# Substitutions in a minibinder against a single-stranded DNA-binding protein

The target was a single-stranded DNA-binding protein from Eubacteriales.

Target sequence: MNCVSLVGRLTKDPELRYIPGSGTPVATFTIAIDRDYSKKDGTKDTDFIFIEVMGKTAEYVSSYITKGRLVSIQGSIRVDNYQDQSGERKNFTKVSAKRVKSLSSIKKSAIEEPEFQPIDDNDVPF

Starting binder sequence: GMSAEEAIEMLMEQMERFMRMAEEMRRDGEGPDEYEFYLQMMPYEMHRMIEEVEEMLREMENQ

Folding the sequences together gives this model.
């Protein structure tokens, strides 16, 4: 089972692009998650996690979710191994998001913000 | 459809965009941990985009 749930704030607005050829929308963004106050110098450790959303919901996320927004992420961890141009082996860890939900801190007022859902058959209710 | 030359131009434009974002993060006093994370993420995203262009070019050869 590969399942992760995260709550964090976007560090910048999402980037939206389209895969050449297929035209599949891809939205990417990074969230910051502060750890508990545990450093001896009085600062907090922060985890930065790269989030990737695929498909038509990527366009919705990029339109409604902006820098600083608190979000909940449900998805899976992906570890990509690759070789750079110099031949050096690298890896990168990201989260492939199935669900992204804005956690509005005040009122979800006159503008209804859609909660996006994965489109594929991997959408298990539990 | 998109030509091979157009796909390469898109990739080059995205590379320039990433380099600009990295410079802005360095200049604007983003925390060093965020800047270090971006320096790890940028080469990965470039690798992904190159693979996507290569896949498109392979599909074009099969037509």
């Amino acid at each position: 089972m590969n399942c992760v749930s995260l709550v964090g704030r976007l560090t910048k607005d999402p980037e939206l692009r389209y895969i050449p050829g297929s035209g599949t929308p891809v939205a990417t963004f990074t969230i910051a998650i502060d750890r508990d106050y545990s450093k001896k110098d009085g600062t907090k450790d922060t985890d930065f996690i790269f989030i990737e959303v695929m498909g038509k919901t990527a366009e919705y996320v990029s339109s409604y979710i902006t820098k600083g927004r608190l979000v909940s992420i449900q998805g899976s961890i992906r570890v990509d191994n690759y070789q750079d141009q110099s031949g050096e082996r690298k890896n990168f860890t990201k989260v492939s998001a199935k669900r992204v939900k804005s956690l509005s801190s005040i009122k979800k007022s006159a503008i209804e913000e859609p909660e996006f859902q994965p489109i594929d058959d991997n959408d298990v209710p539990f | 459809g998109m030509s091979a030359e157009e796909a390469i131009e898109m990739l080059m434009e995205q590379m320039e965009r990433f380099m600009r974002m990295a410079e802005e993060m360095r200049r604007d006093g983003e925390g060093p941990d965020e800047y270090e994370f971006y320096l790890q993420m940028m080469p990965y995203e470039m690798h992904r985009m190159i693979e996507e262009v290569e896949e498109m070019l392979r599909e074009m050869e099969n037509q």

Every structure and binding effect described here was computed, and none was measured.

## Met10Gln

Let's begin in the binder's first helix, where Met10 had no steady contact with the target and was changed to glutamine. The mutant came out ahead in the prediction and became the parent, the design to build on and compare against.

Gln10 lay against target Arg17 and hydrogen-bonded to the backbone of target Tyr18, while binder Ala7 settled onto target Pro20. The amide probably helped by offering a hydrogen bond that methionine could not.

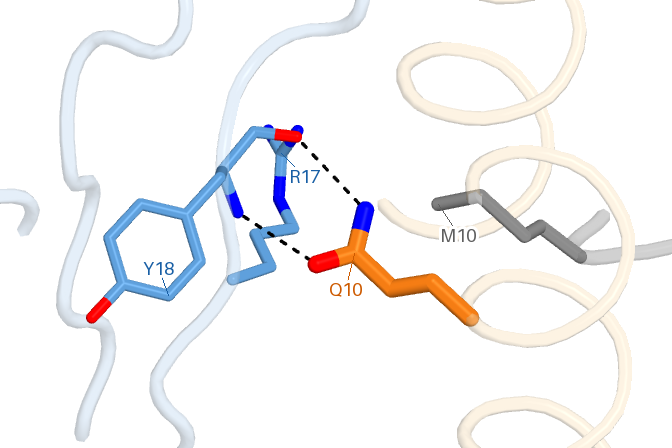
Met10Gln beside target Arg17 and Tyr18, with the old side chain in gray, the new one in orange and target residues in blue. Dashes in these pictures mark polar contacts in a single prediction; a bond that most other predictions lack is treated as absent in the text.

## Tyr44Ser

Over in the second helix, serine replaced Tyr44, which had nestled among target Asp80, Tyr82, Phe92 and Lys94 and hydrogen-bonded to Asp80 and Lys94. This was a far poorer predicted binder.

Ser44 still touched target Tyr82 and Phe92, but the hydrogen bonds vanished, as did Gln10's contacts. Serine has a hydroxyl too, so why the loss? Presumably it needed the ring, both to fill the space and to hold that hydroxyl within reach.

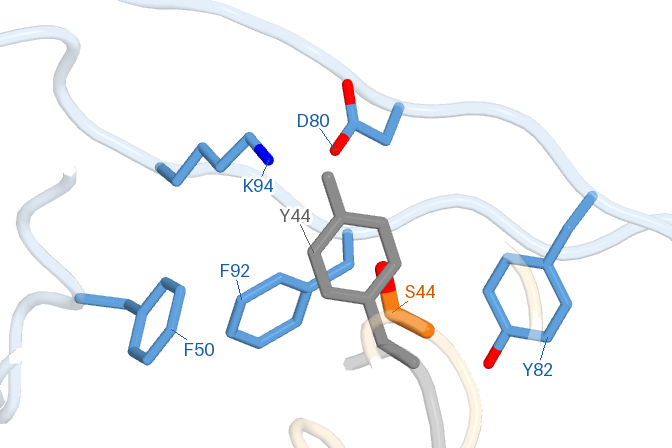
Tyr44Ser with target Phe50, Asp80, Tyr82, Phe92 and Lys94.

## Glu34Asn, Tyr44Asp, Arg48Met and Glu52Val

Here Tyr44 changed alongside a set of charged binder residues. Glu34 had touched target Thr11 and Phe48 and paired with Lys12. Arg48 had formed salt bridges to target Glu52 and Asp80, and the binder's own Glu52 to target Arg17.

The prediction put this mutant far behind, with no reliable placement on the target. Removing the ring and the salt-bridging charges together may have left too little to anchor the helix.

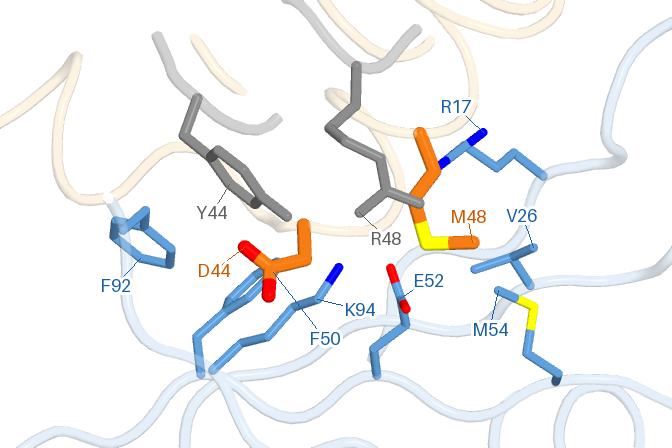
Tyr44Asp and Arg48Met, overlaid on the parent's pose, near target Arg17, Glu52, Phe92 and Lys94.

## Gln10Ile, Glu30Asp, Tyr44Trp and Glu45Asp

Now Tyr44 got a larger ring, and Gln10 gave up its amide. Both glutamates were shortened: Glu30 had grazed target Lys12, and Glu45 had paired with target Arg17 while resting on Phe50.

This mutant also fell far behind in the prediction, and its position was uncertain. Tryptophan lacks tyrosine's hydroxyl and aspartate has less reach than glutamate, but we cannot single out either cause.

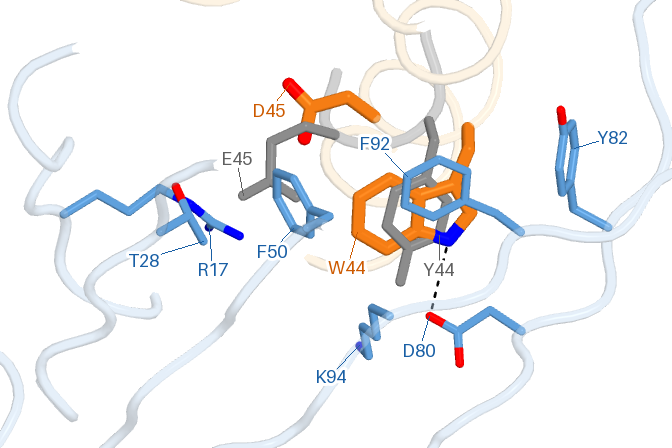
Tyr44Trp and Glu45Asp near target Arg17, Phe50, Asp80, Tyr82, Phe92 and Lys94.

## Gln10Met, Gln40Arg and His47Ser

This mutant returned position 10 to methionine, removing the amide that bonded to target Tyr18. It also altered Gln40, which brushed target Phe92, and His47, which leaned on target Tyr82.

It was a much poorer predicted binder, with no dependable pose. Losing both the amide and the histidine ring could have loosened each helix.

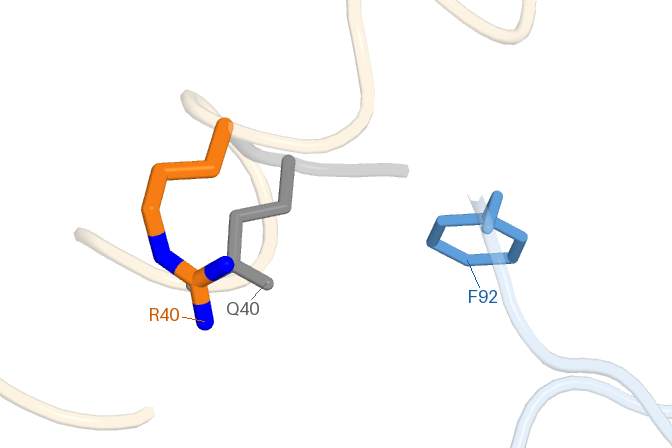
Gln40Arg, overlaid on the parent's pose, beside target Phe92.

## Met56His

Toward the end of the second helix, Met56 rested on target Pro20 and was exchanged for histidine. In the prediction the mutant landed far behind, and it could not be docked convincingly. Losing such a modest contact did not readily explain so large a drop.

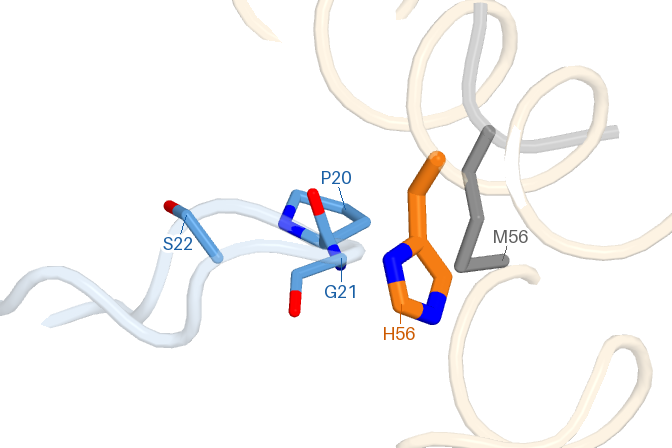
Met56His, overlaid on the parent's pose, by target Pro20, Gly21 and Ser22.

## Gln10Met, Met21Gln and His47Tyr

Gln10 again surrendered its backbone hydrogen bond, this time as Met21, against target Lys12, and His47, against target Tyr82, were replaced. The result was a poorer predicted binder.

Gln21 hydrogen-bonded to target Lys12 and Glu15, and Tyr47 stayed on target Tyr82. However, Met10 only skimmed target Tyr18, and binder Glu45 lost its salt bridge to target Arg17. The losses around Arg17 and Tyr18 may have outweighed the gains.

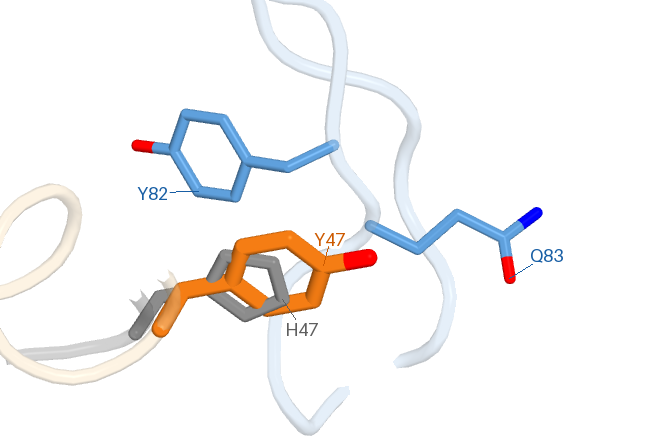
His47Tyr beside target Tyr82 and Gln83.

## Gln10Met, Glu34Met and His47Ser

These substitutions removed the amide by target Tyr18, the charge paired with target Lys12, and the ring on target Tyr82. The mutant came out far behind in the prediction, without a trustworthy pose. Methionine might have preserved Glu34's packing, but could not have supplied its salt bridge; the individual costs remained unknown.

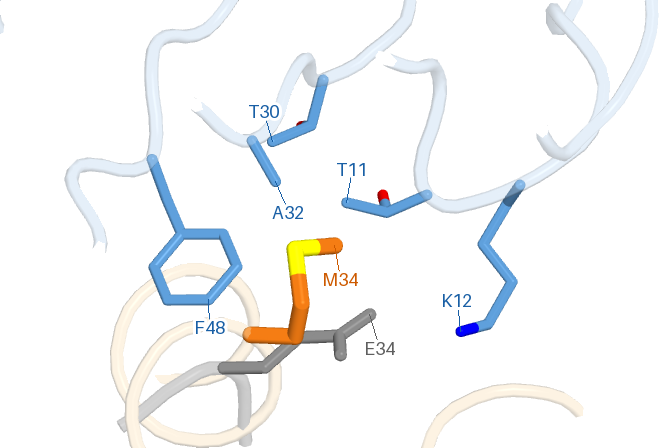
Glu34Met, overlaid on the parent's pose, near target Thr11, Lys12 and Phe48.

## Gly31Asp, Gln40Glu and His47Tyr

Gly31, in the loop between the binder's helices, had no steady target contact. Gln40 just reached target Phe92, and His47 lay on target Tyr82. Changing them together gave a better predicted binder, which took over as the parent.

Asp31 grazed target Phe48, Glu40 sat more fully on target Phe92, and Tyr47 kept the contact with target Tyr82. Closer packing on these aromatic residues may have helped. Notice that His47Tyr had now appeared in both a loss and a gain, so it earned no separate credit.

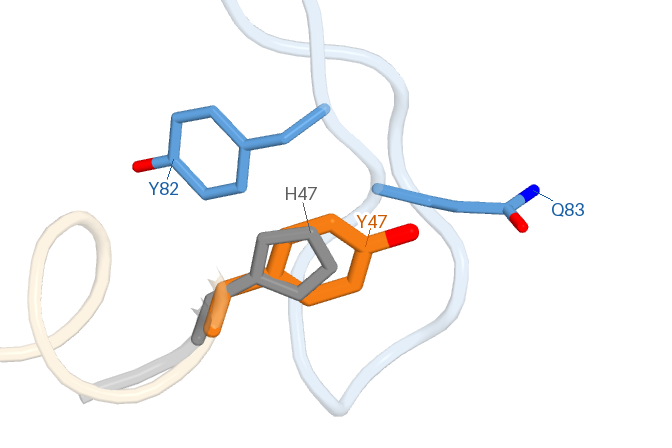
His47Tyr with target Tyr82 and Gln83.

## Gly1Ser, Glu13Asp, Met15Gly and Pro43His

These positions were peripheral. Gly1 brushed target Gly21, Pro43 brushed target Tyr82, and neither Glu13 nor Met15 held a steady contact. The mutant came out ahead in the prediction, and all its substitutions were carried forward.

The new side chains made only glancing contacts at most. Elsewhere, binder Met2 gained a backbone-to-backbone hydrogen bond with target Gly21, and binder Tyr38 met target Lys12, which lost its salt bridge to binder Glu30. Any benefit was probably indirect; removing a proline, for instance, can relax a helix.

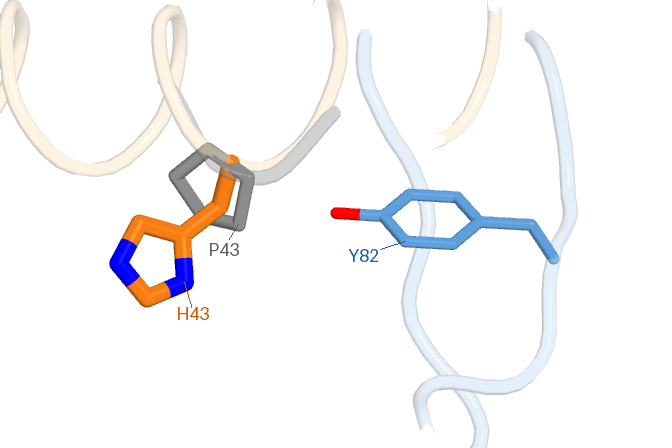
Pro43His beside target Tyr82.

## Arg17Val, Phe37Tyr, Glu40Tyr and Glu52Tyr

Binder Phe37 occupied a largely nonpolar patch formed by target Thr30, Phe48, Ile49, Phe50 and Phe92, with Glu40 at its edge. Binder Arg17 paired with target Glu15, and binder Glu52 with target Arg17.

Replacing them produced a far poorer predicted binder with no well-defined pose. An added hydroxyl may have suited the patch badly, though the lost salt bridges were an equally plausible cause.

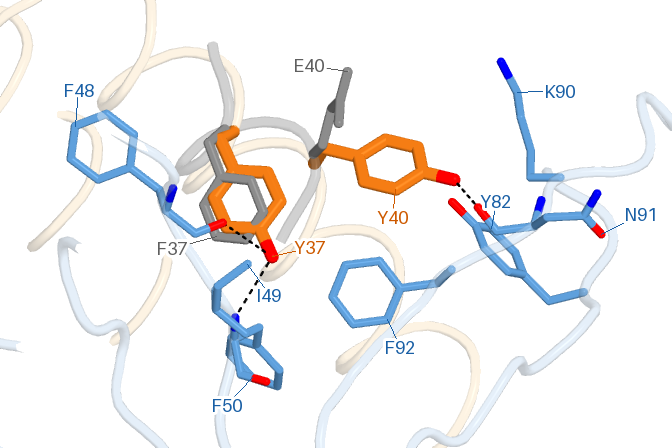
Phe37Tyr and Glu40Tyr near target Phe48, Ile49, Phe50, Tyr82 and Phe92.

## Met21Gln

Met21, lying against target Lys12, was now changed on its own. The prediction had this mutant about level with the parent, which was retained.

Gln21 packed on the same lysine, suggesting that either long side chain could do the job. Binder Tyr47 also reached target Asp84 and Gln85, without a predicted advantage.

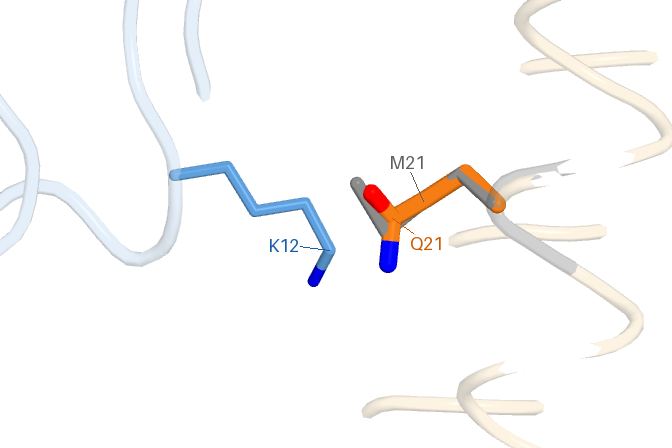
Met21Gln against target Lys12.

## Ala4Ile, Tyr44Ser and Arg48Lys

Ala4 had no steady target contact, whereas Tyr44 held its hydrogen-bonded site, now including target Phe50. Arg48 paired with target Glu52, close to the like charges of target Arg17 and Lys94. Their replacement left the mutant far behind in the prediction.

Ile4 found no lasting partner and Lys48 kept the salt bridge, but Ser44 again lost the bonds to target Asp80 and Lys94. Given its earlier effect alone, serine was the likeliest cause.

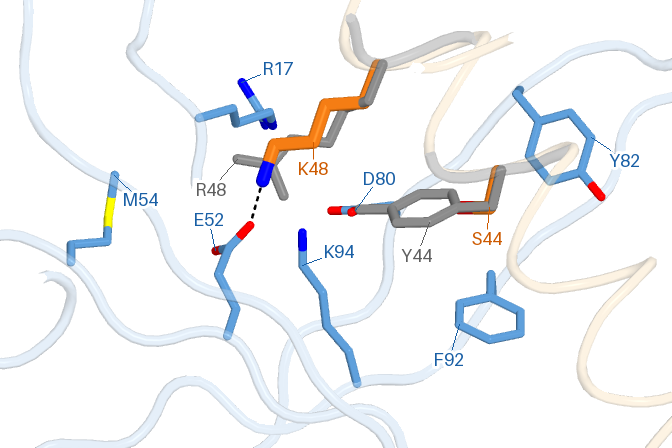
Tyr44Ser and Arg48Lys near target Glu52, Asp80, Tyr82, Phe92 and Lys94.

## Asp31Asn, Glu34Phe and Tyr44Phe

What if Tyr44 kept its ring and lost only the hydroxyl? That substitution came with changes to Asp31, which skimmed target Phe48, and Glu34, which paired with target Lys12. Together they made a much poorer predicted binder.

The pose shifted. Phe44 touched target Asp80, Tyr82 and Phe92 without hydrogen bonds, and Phe34 lay on target Phe48 without a salt bridge. Nonpolar packing apparently could not replace those polar interactions, although the hydroxyl's share was not isolated.

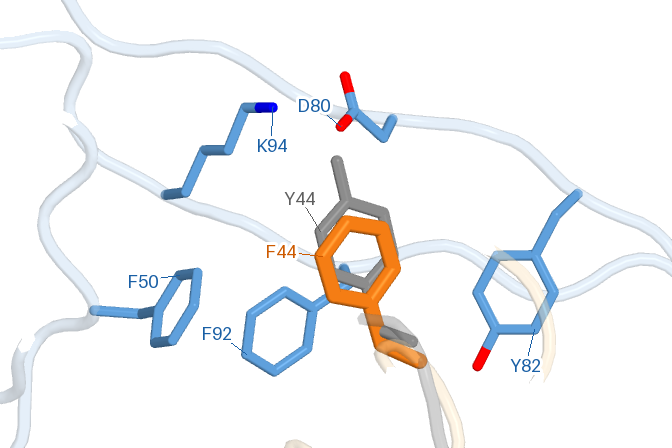
Tyr44Phe with target Phe50, Asp80, Tyr82, Phe92 and Lys94.

## Met56His in the later parent

In this parent, Met56 covered target Pro20 and Gly21. With histidine there, predicted binding was essentially unchanged, and the substitution was not kept.

His56 held the same contacts, while binder Met2 moved its backbone hydrogen bond from target Gly21 to Pro20. Remember that this substitution had been very costly earlier. Perhaps the intervening changes had made the interface more forgiving.

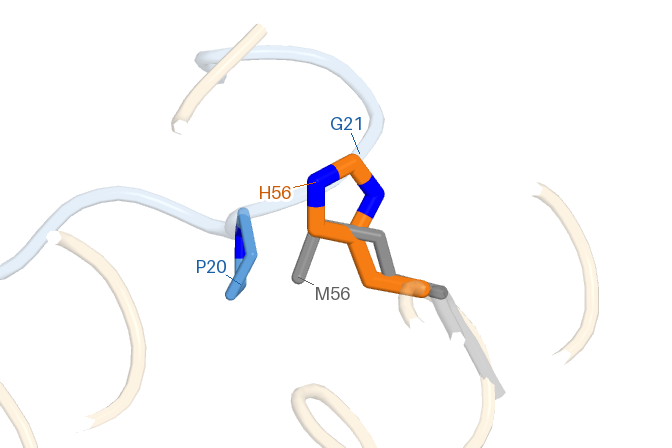
Met56His against target Pro20 and Gly21.

## Met2Glu, Phe37Leu, Glu45Tyr and Glu52Lys

Met2 had lain on target Tyr18 and Pro20, Phe37 had filled the nonpolar patch, and binder Glu45 and Glu52 had both paired with target Arg17. This mutant trailed far behind in the prediction.

The binder shifted, with Glu2 and Lys52 out of steady contact, Leu37 reaching only target Phe48, and Tyr45 touching target Phe50. An underfilled patch and the loss of acids around target Arg17 probably both mattered.

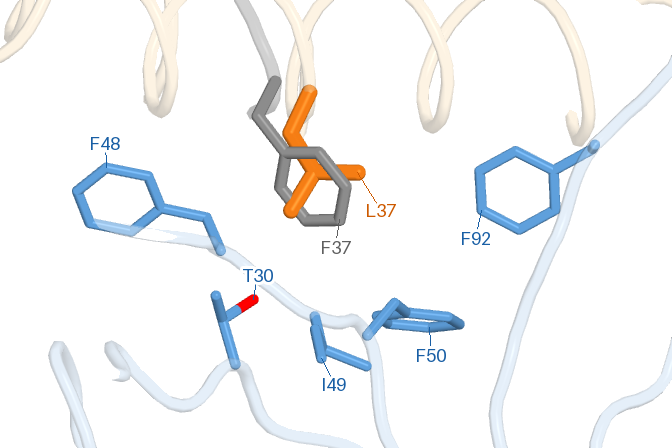
Phe37Leu with target Thr30, Phe48, Ile49, Phe50 and Phe92.

## Gln14Ile, Met21Gln and Met56His

Gln14, which lightly touched target Glu15, was replaced along with the methionines on target Lys12 and on target Pro20 and Gly21. The mutant came out neither ahead nor behind in the prediction, so the parent stood.

Ile14 packed against target Glu15 and Arg17, while Gln21 and His56 preserved their predecessors' contacts. The added packing seemed to buy little.

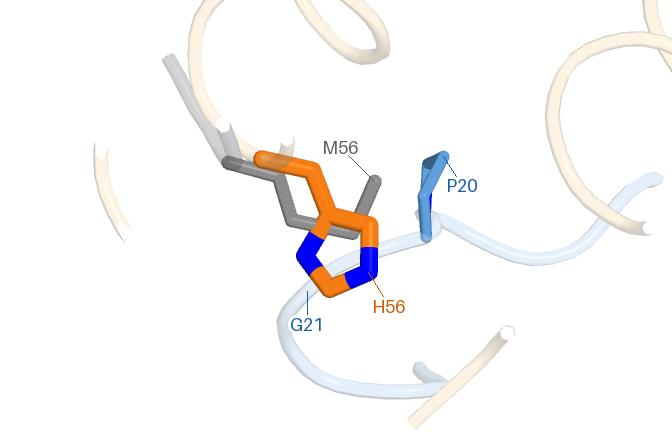
Met56His beside target Pro20 and Gly21.

## Asp33Met, Phe37Val, Arg48Gln and Met56Asn

Here Phe37 shrank further within its patch, and Arg48 lost the charge that paired with target Glu52. Asp33 had grazed target Phe48, and Met56 had rested on target Pro20 and Gly21.

This was a far poorer predicted binder, lacking any convincing placement. Valine was plausibly too small for the patch, but the accompanying substitutions prevented a firm conclusion.

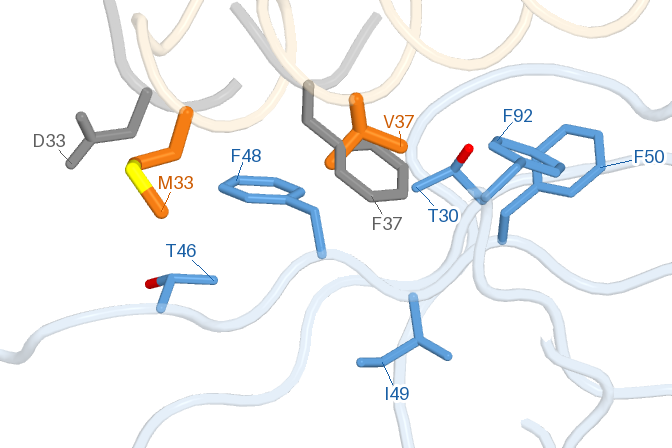
Phe37Val and Asp33Met near target Thr30, Phe48, Ile49, Phe50 and Phe92.

## Met41Tyr, Glu45Trp, Arg48Tyr and Met49Gln

These substitutions put large rings along the second helix. Met41 had touched target Phe50 and Phe92, Glu45 and Met49 had met target Arg17, and Arg48 had paired with target Glu52. The mutant came out far behind in the prediction.

In a shifted pose, Tyr41 hydrogen-bonded to target Glu52, Trp45 lay on target Arg17, Ile19 and Val26, and Tyr48 and Gln49 reached target Asp80 and Pro20, respectively. Yet the salt bridges at 45 and 48 were gone. The extra bulk may have displaced the binder from its better fit.

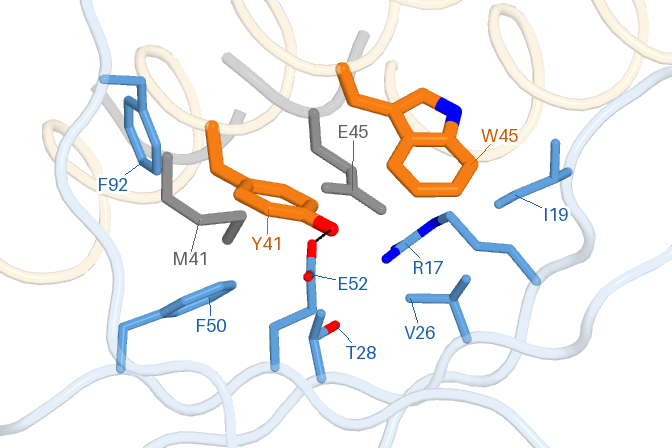
Met41Tyr and Glu45Trp near target Arg17, Ile19, Val26, Phe50, Glu52 and Phe92.

## What this target wanted

The best design combined Met10Gln with Gly31Asp, Gln40Glu and His47Tyr, followed by Gly1Ser, Glu13Asp, Met15Gly and Pro43His. It was a far better predicted binder than the starting design, with a confidently modelled interface.

Final binder sequence: SMSAEEAIEQLMDQGERFMRMAEEMRRDGEDPDEYEFYLEMMHYEMYRMIEEVEEMLREMENQ

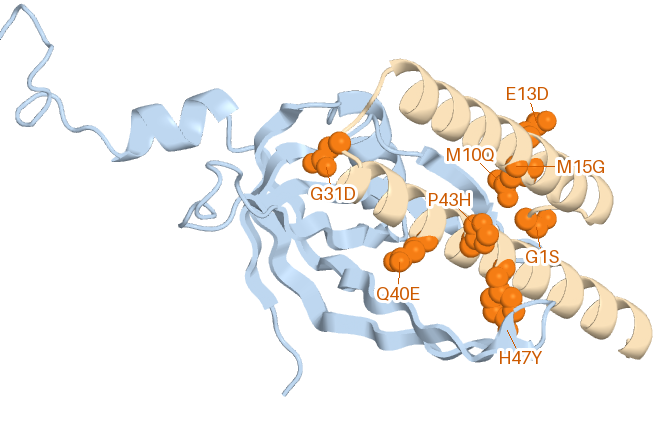
The whole final complex, with the target in pale blue, the binder in pale orange and side chains differing from the start as orange spheres.

The predictions favored a second helix anchored by aromatic residues. Tyr44 had the clearest support, packing among target Phe50, Tyr82 and Phe92 while hydrogen-bonding to Asp80 and Lys94. Binder Phe37 filled the neighboring patch, supported by Met41, and binder Tyr47 rested on target Tyr82.

Around that core, they favored complementary charges: binder Glu34 for target Lys12, binder Glu45 and Glu52 for target Arg17, and positive side chains at binder positions 17 and 48 for target Glu15 and Glu52, respectively. This evidence, like that for Phe37, came from combined substitutions. The first helix benefited from Gln10's amide at the backbone of target Tyr18. In the final background, position 21 accepted glutamine and position 56 histidine.

The things to avoid, according to the predictions, were replacing Tyr44 or Phe37, removing Gln10's amide, and trading salt bridges for nonpolar bulk.